Designing a minibinder against a Bacteroidota DUF4440 protein

The chemical problem at this site is covering a mixed surface. The target, a DUF4440 domain-containing protein from Bacteroidota, presents β-strands rich in isoleucine, with serine, histidine and charged side chains among them. A binder must bury the greasy parts without leaving polar groups stranded. All structures and outcomes here are model predictions, not experimental results.

Target sequence: MIKKFTLALLFLILFTKHSDAQTRNNLKDINATWQKFYQAFETLDYTLMAQIHSKALIRISNGQNILDYNTYISNYKKRFKDAKKNNSTNNISLRFFERINNDSIASERGIYKLIVHEDKSNEKAYYGQFHVILKKEVGQWKITLDYDSSEFNTIGANDYAKAHGIEALDVFVKN

Starting binder: MSEEEKEEAKRLFRKRLEELVKGLSDDPEENERIIEEFMELGSLFIESGSKEALRFFYRILKIYFRKLQ

Backbone model:
């Protein structure tokens, strides 16, 4: 009897660790989506943007403008084409305040930093808050709701510095 | 949050979703499917204890549904 209870308690501990491990694995898988997002900007490749967004996308730009998938991806196609013509660079990075997931859906919010014309005289950094919902579609985490806003230019480098980097997974295991 | 508080929060959130969806279409089955989808997200936030995620999600939905009306 005592050995059976001890085994059951050990089994419960293992299940708890699996739950934390599954949350961490989901964060790693979502990070793969974000790495494609970074690569899309770095290489000016709109097709990577198309791959990481759900066809059912709801995009809310600057807290106001609602776009669908086709419009949002078409806008990036034009933007990246123009950037290539101008030899312009785009580098985006995200830091996070909150990363919540289960096995099918995730919610992530934080601060983005976008640097355009890096290392040129007209280099400029842009900051904003983001909140995205991701759903797992055919084994891939895709962005299905995407909100951003600069909050009337009140989001800046200090807000970005306070958020956690993409590799700080343990902060978000067991919120 | 107790299980009772989580269930009450889910009931209140569903009521708010029903009011948001009310003018969206005349198809009650489609409106119910939309509510159920957003309830999955709302439940995730309530179970995680994140008031901030739930408040943001509701704000996003209000912006979205205003445009669709």
């Amino acid at each position: 009897m005592i050995k059976k209870f001890t085994l059951a308690l050990l089994f419960l501990i293992l299940f708890t660790k699996h739950s934390d491990a599954q949350t961490r694995n989901n964060l790693k898988d979502i990070n793969a989506t974000w790495q494609k997002f970074y690569q899309a900007f770095e290489t000016l490749d709109y097709t990577l943007m198309a791959q990481i967004h759900s066809k059912a996308l709801i995009r809310i730009s600057n807290g106001q403008n609602i776009l669908d998938y086709n419009t949002y991806i078409s806008n990036y196609k034009k933007r990246f084409k123009d950037a290539k013509k101008n030899n312009s660079t785009n580098n985006i990075s995200l830091r996070f305040f909150e990363r919540i997931n289960n096995d099918s859906i995730a919610s992530e919010r934080g601060i983005y930093k976008l640097i355009v014309h890096e290392d040129k005289s007209n280099e400029k950094a842009y900051y904003g808050q983001f909140h995205v919902i991701l759903k797992k579609e055919v084994g891939q985490w895709k962005i299905t709701l995407d909100y951003d806003s600069s909050e009337f230019n009140t989001i800046g480098a200090n807000d970005y510095a306070k958020a956690h980097g993409i590799e700080a997974l343990d902060v978000f295991v067991k919120n | 949050m107790s299980e009772e508080e989580k269930e009450e929060a889910k009931r209140l959130f569903r009521k708010r979703l029903e009011e948001l969806v009310k003018g969206l279409s005349d198809d009650p089955e489609e409106n119910e499917r939309i509510i159920e989808e957003f309830m999955e997200l709302g439940s995730l936030f309530i179970e995680s204890g994140s008031k901030e995620a739930l408040r943001f999600f509701y704000r996003i939905l209000k912006i979205y549904f205003r445009k669709l009306q």

The 69-residue binder meets the target with helices 2 and 3. Each step makes replacements in the incumbent, the best design so far, and is compared with it.

Step 1. My read on A53L is a predicted loss in affinity. Binder A53, in helix 3, only grazes target E98, I100 and H131, and leucine leaves the model unable to place the binder reliably. The gap may be too tight for a larger side chain.

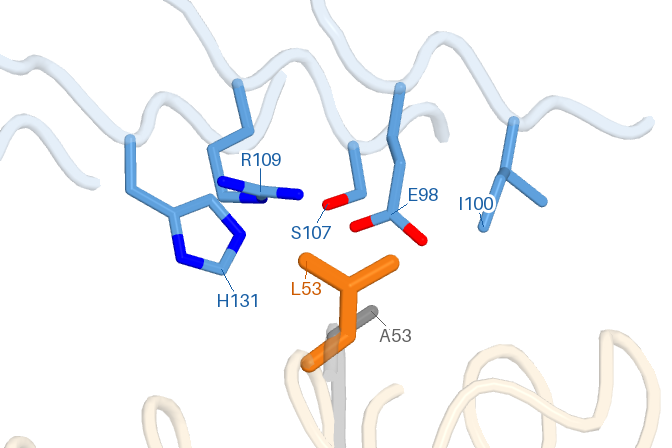
Close-up of A53L near target E98, I100 and H131, with the old side chain gray, the new one orange and target residues blue. The close-ups each come from a single predicted structure, whose polar contacts are dashed; the text counts only contacts that most of the models share.

Step 2. For L44V with K67E, the predicted consequence is weaker binding. Binder L44, in helix 2, lies against target I100, N102 and I105, while K67, in helix 3, rests on target I66. The variant has no dependable pose, so neither the shorter side chain nor the reversed charge can be singled out.

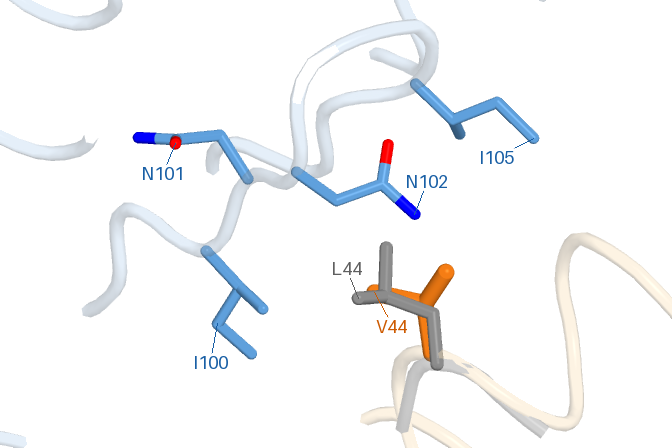
Close-up of L44V with target I100, N101, N102 and I105.

Step 3. With L44A and S50R, the modelled association seems to deteriorate. Alanine keeps only a faint touch on target I100. In the binder's loop, R50 trades serine's hydrogen bond to target E98 for packing there and a bond to the target F97 backbone, and the pose shifts. Both losing variants at 44 shrink the side chain, suggesting that bulk matters there.

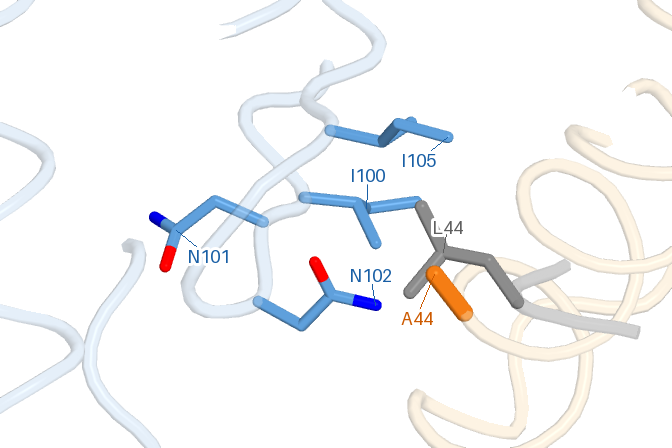
Close-up of L44A beside target I100, N102 and I105.

Step 4. Introduced together, F45Y and L68R improve predicted binding. Binder F45, in helix 2, simply packs against target S107. Tyrosine keeps that contact, reaches target I100, and hydrogen-bonds to target S107 and H131. Position 68 makes no steady contact before or after, so the hydroxyl is the likelier cause, though it is not tested alone. Both replacements carry forward.

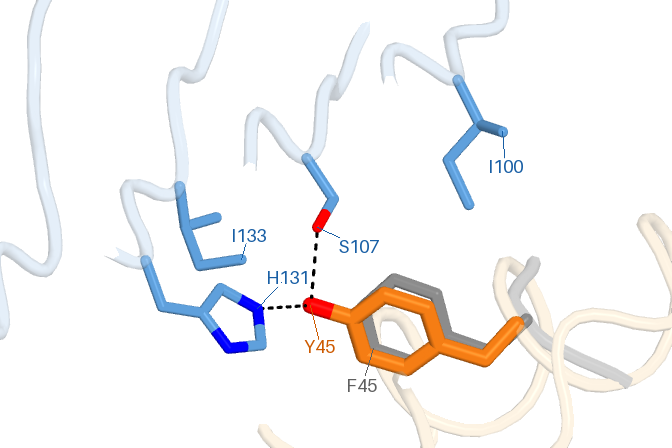
Close-up of F45Y among target I100, S107, H131 and I133.

Step 5. For E37Q with S48T, the model expects binding to fall. In helix 2, E37 now only brushes target K135, and glutamine finds no steady partner. Threonine sits on target I100 just as serine does. The pose shifts, but these contacts do not explain the loss, and the incumbent stays.

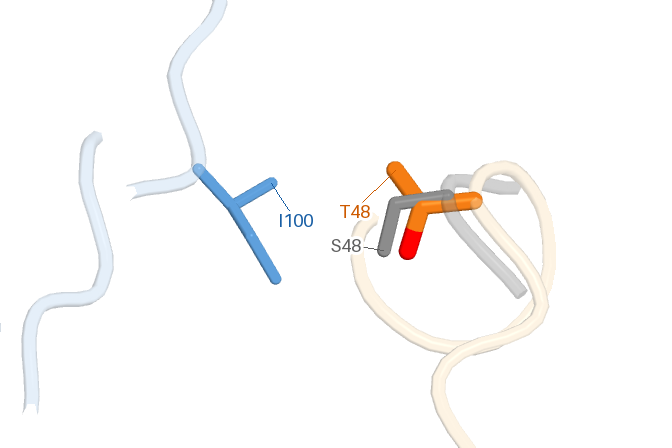
Close-up of S48T next to target I100.

Step 6. I read E37Q with L44W as a large predicted gain in affinity. Where leucine covers target I100 and I105, tryptophan also spreads over N101, N102, A106 and S107, and hydrogen-bonds to N102. A broad ring with an NH seems well suited to this partly polar patch. Q37 now bonds to the target A56 backbone, and binder F38 reaches target I58, although binder Y45 and S48 lose their packing on target I100. The credit cannot be divided, and both replacements carry forward.

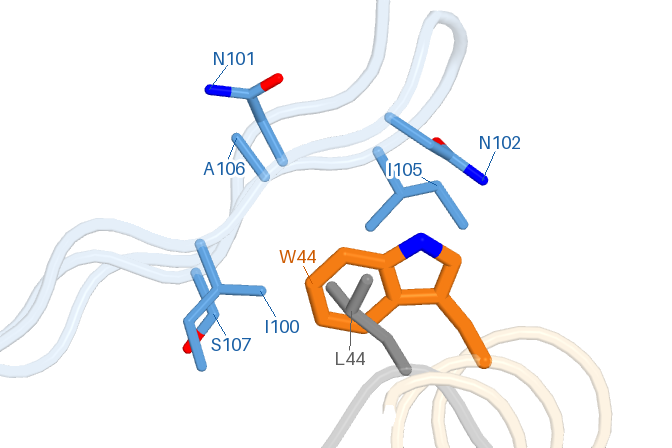
Close-up of L44W with target I100, N101, N102, I105, A106 and S107.

Step 7. The computed consequence of F56W is better binding. Both rings pack against target R109 from helix 3, and binder L41 gains contact with target L145. The larger, more electron-rich indole plausibly makes a better partner for arginine's positive charge. W56 joins the incumbent.

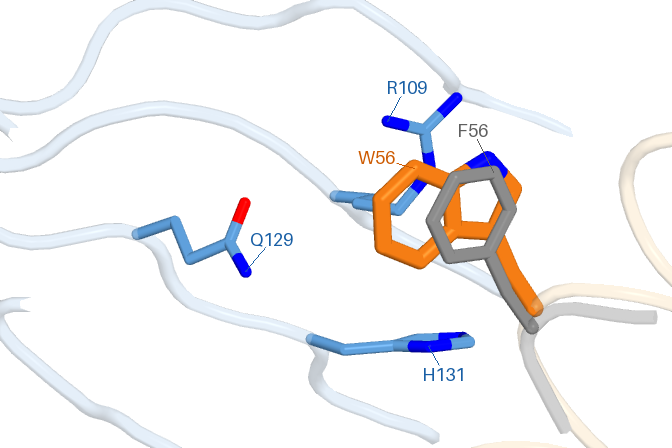
Close-up of F56W near target R109, Q129 and H131.

Step 8. With K67T, predicted association seems to hold. Threonine gives up lysine's hydrogen bond to target Q64 but still packs against target Q64 and I66, so that bond appears dispensable. The incumbent keeps K67.

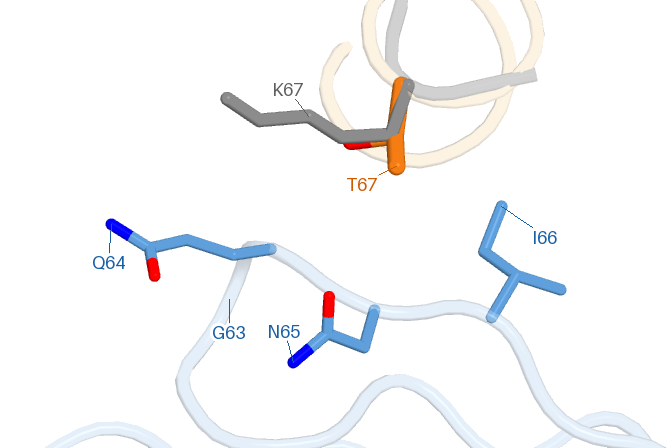
Close-up of K67T beside target Q64 and I66.

Step 9. On its own, Q37V severely impairs modelled binding. Glutamine bonds to the target A56 backbone and lies against target I58, whereas valine, short and without a polar tip, does neither. The pose shifts, binder F38 leaves target I58, and binder E40 leaves target I105 and K135. Q37 may therefore anchor this stretch of helix 2.

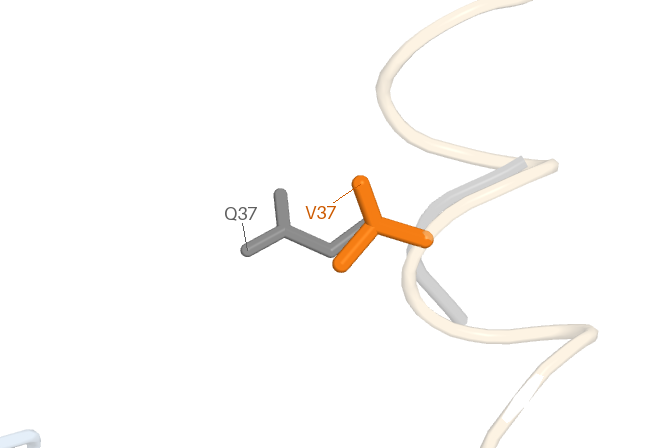
Close-up of Q37V, with the old binder laid onto the new pose.

Step 10. For F57I with K67R, the model expects binding to fall sharply. Binder F57, in helix 3, packs against target I133, which isoleucine hardly reaches. Arginine keeps target I66 but loses Q64, and the shifted binder lets go of target A56 and I58. Since step 8 tolerates a change at 67, I suspect the missing ring.

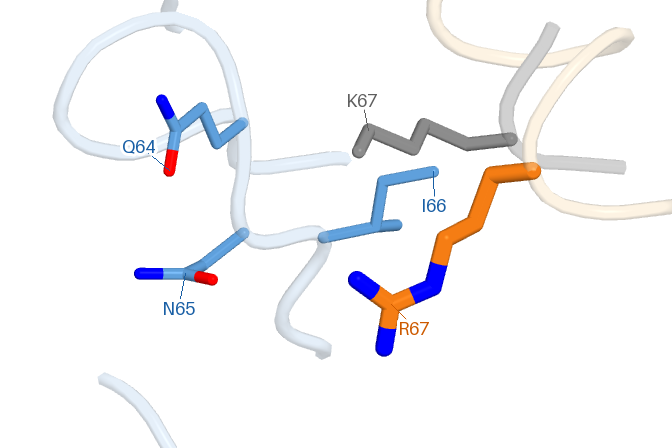
Close-up of K67R near target Q64, N65 and I66, with the old binder laid onto the new pose.

Step 11. My read on Q37M with E40D is a large predicted loss. Methionine has the length of glutamine but no amide, and makes no steady contact. E40, in helix 2, packs against target I105 and forms a salt bridge with target K135. Aspartate does neither, presumably because it is one carbon too short. Binder W44 also loses its bond to target N102.

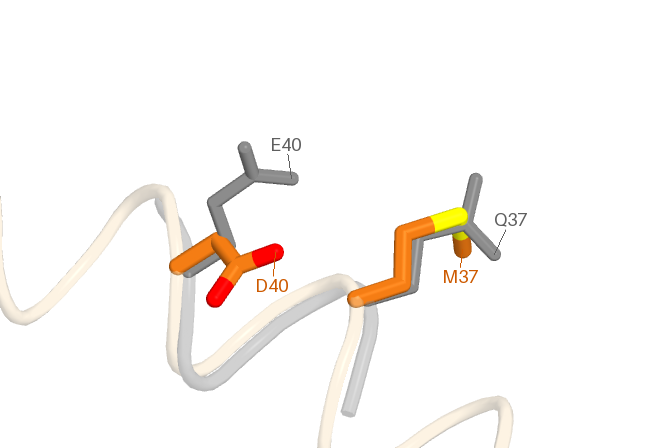
Close-up of Q37M and E40D, with the old binder laid onto the new pose.

Step 12. For Y45K with I60L, the predicted consequence is much weaker binding. Lysine still bonds to target S107 and adds a salt bridge to target E98, but gives up tyrosine's bond to target H131 and packing on I133. In helix 3, leucine keeps isoleucine's contacts with target H131, L145 and Y147. The grip on target A56 and I58 also goes. A new charge pair apparently does not cover these losses.

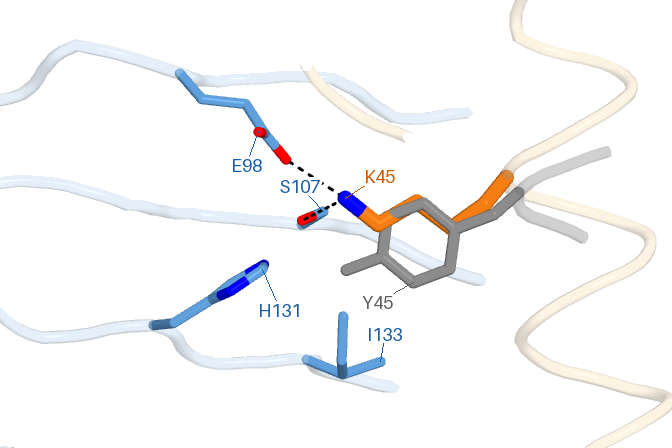
Close-up of Y45K among target E98, S107, H131 and I133.

Step 13. With Y45F and S48E, modelled association seems to deteriorate badly. Phenylalanine still packs against target S107 and I133 but cannot hydrogen-bond to target S107 or H131. Glutamate presses on target I100, which serine only skims, and the pose shifts away from target A56 and I58. This fits a role for the tyrosine hydroxyl, though placing a charge against isoleucine could also cost.

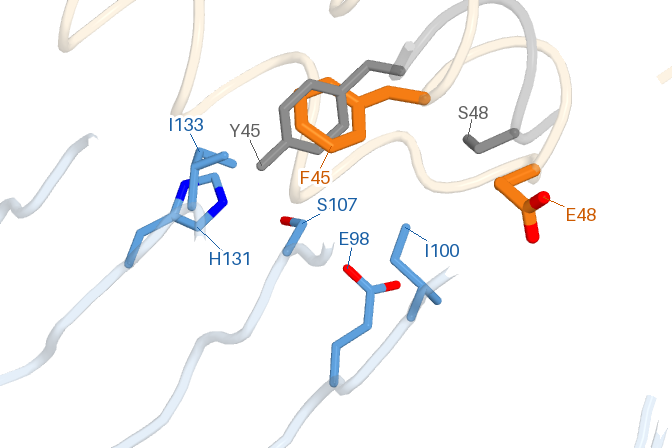
Close-up of Y45F and S48E with target E98, I100, S107, H131 and I133.

Step 14. Together, E40R and Y64F greatly impair predicted binding. Arginine puts a positive charge where glutamate pairs with target K135, and phenylalanine removes the hydroxyl from a helix 3 ring lying on target I58 and I66. Charge repulsion is a reasonable guess, but no trustworthy pose emerges to check it.

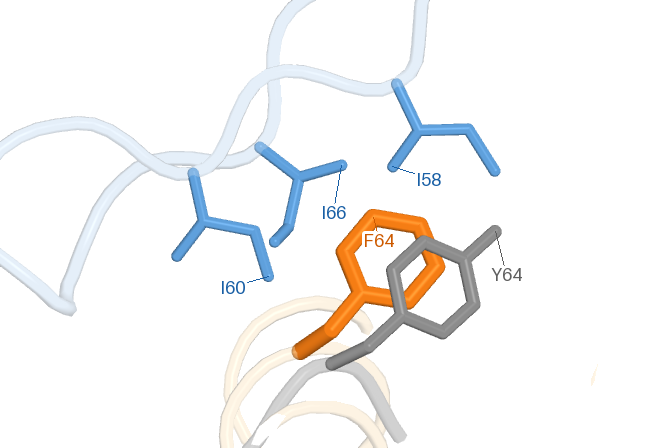
Close-up of Y64F near target I58, I60 and I66, with the variant laid onto the earlier design's pose.

Step 15. For Q37K with F57I, the model expects binding to drop steeply. Lysine preserves glutamine's contacts with target A56 and I58 and adds hydrogen bonds to target T144. Isoleucine again loses the packing on target I133, while binder W44 loses target N102 and binder E52 its salt bridge to target R109. Sharing F57I with step 10 strengthens the suspicion about that ring.

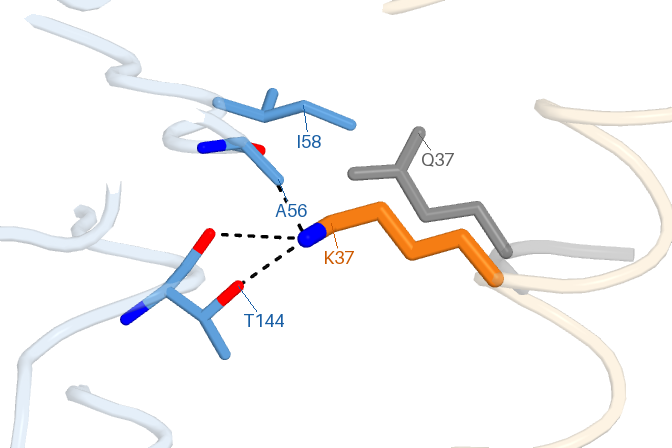
Close-up of Q37K beside target A56, I58 and T144.

Step 16. I read F57L with K67L as a large predicted loss in affinity. L67 still packs against target Q64 and I66, much like the tolerated threonine. L57 loses target I133 and only grazes target H131, and the contacts with target A56 and I58 disappear. Neither aliphatic residue seems able to stand in for F57, although neither is tested alone.

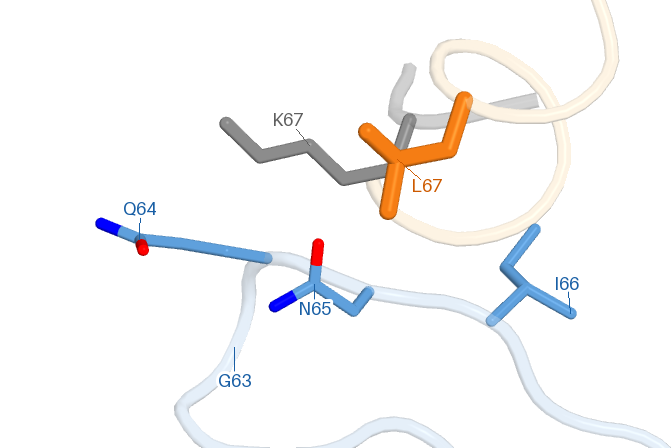
Close-up of K67L beside target Q64 and I66.

Step 17. The computed consequence of E40R with K67E is far weaker binding. R40 loses target I105 and K135, and E67 keeps target I66 but not Q64. Helix 2 moves toward target L7 and F11, near the N-terminus, so its new contacts probably signal displacement from the site.

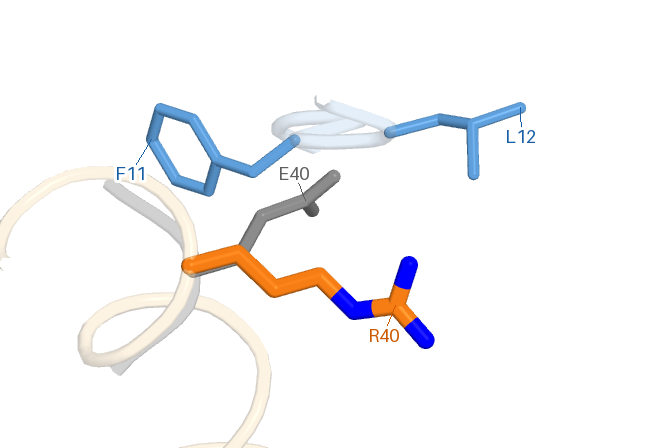
Close-up of E40R near target F11 and L12, with the old binder laid onto the new pose.

Step 18. With E40W and R59T, predicted association seems to deteriorate sharply. Tryptophan abandons target K135 for target I100, N101 and N102, the patch that binder W44 covers in the incumbent. In helix 3, threonine loses arginine's hydrogen bond to target Y147 and salt bridge to target E151. The pose shifts, and losing either charge pair could be responsible.

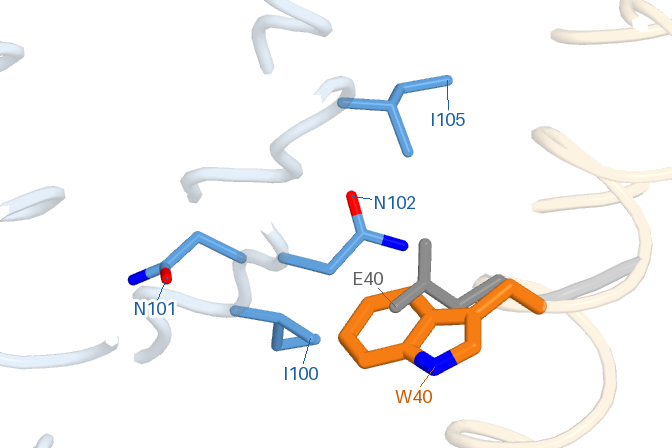
Close-up of E40W with target I100, N101, N102 and I105, with the old binder laid onto the new pose.

The best design overall comes from step 7 and carries E37Q, L44W, F45Y, F56W and L68R. Its interface is modelled with confidence, and its predicted binding is far better than the starting binder's.

Final binder: MSEEEKEEAKRLFRKRLEELVKGLSDDPEENERIIEQFMELGSWYIESGSKEALRWFYRILKIYFRKRQ

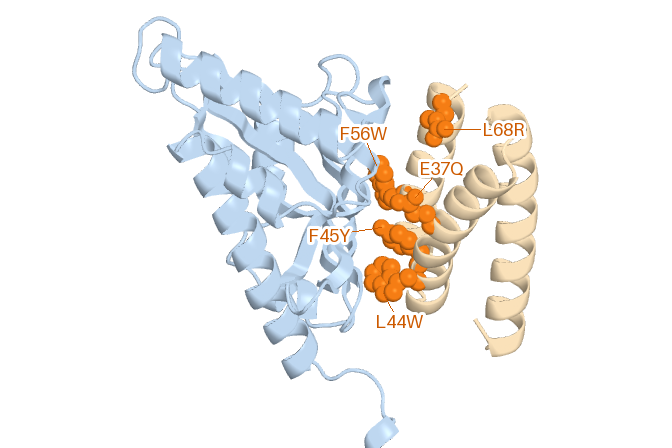
The whole final complex, with the target pale blue, the binder pale orange and side chains that differ from the start as orange spheres.

For this target, the predictions favor aromatic side chains matched to their surroundings: binder W44 across the target's I100 to S107 patch, Y45 bonding to target S107 and H131, W56 against target R109, and F57 on target I133. Binder F38, L41, I60 and Y64 complete the hydrophobic cover. The favored polar contacts need reach, with binder Q37 extending to the target A56 backbone, E40 to target K135, E52 to target R109 and R59 to target E151. Binder position 67 tolerates threonine.

The predictions argue against leucine at binder position 53, small residues at 44, nonpolar ones at 37, aliphatic ones at 57, and giving up Y45 or E40. Only A53L, F56W, K67T and Q37V are tested singly, so the other preferences are inferred from paired replacements and modelled contacts.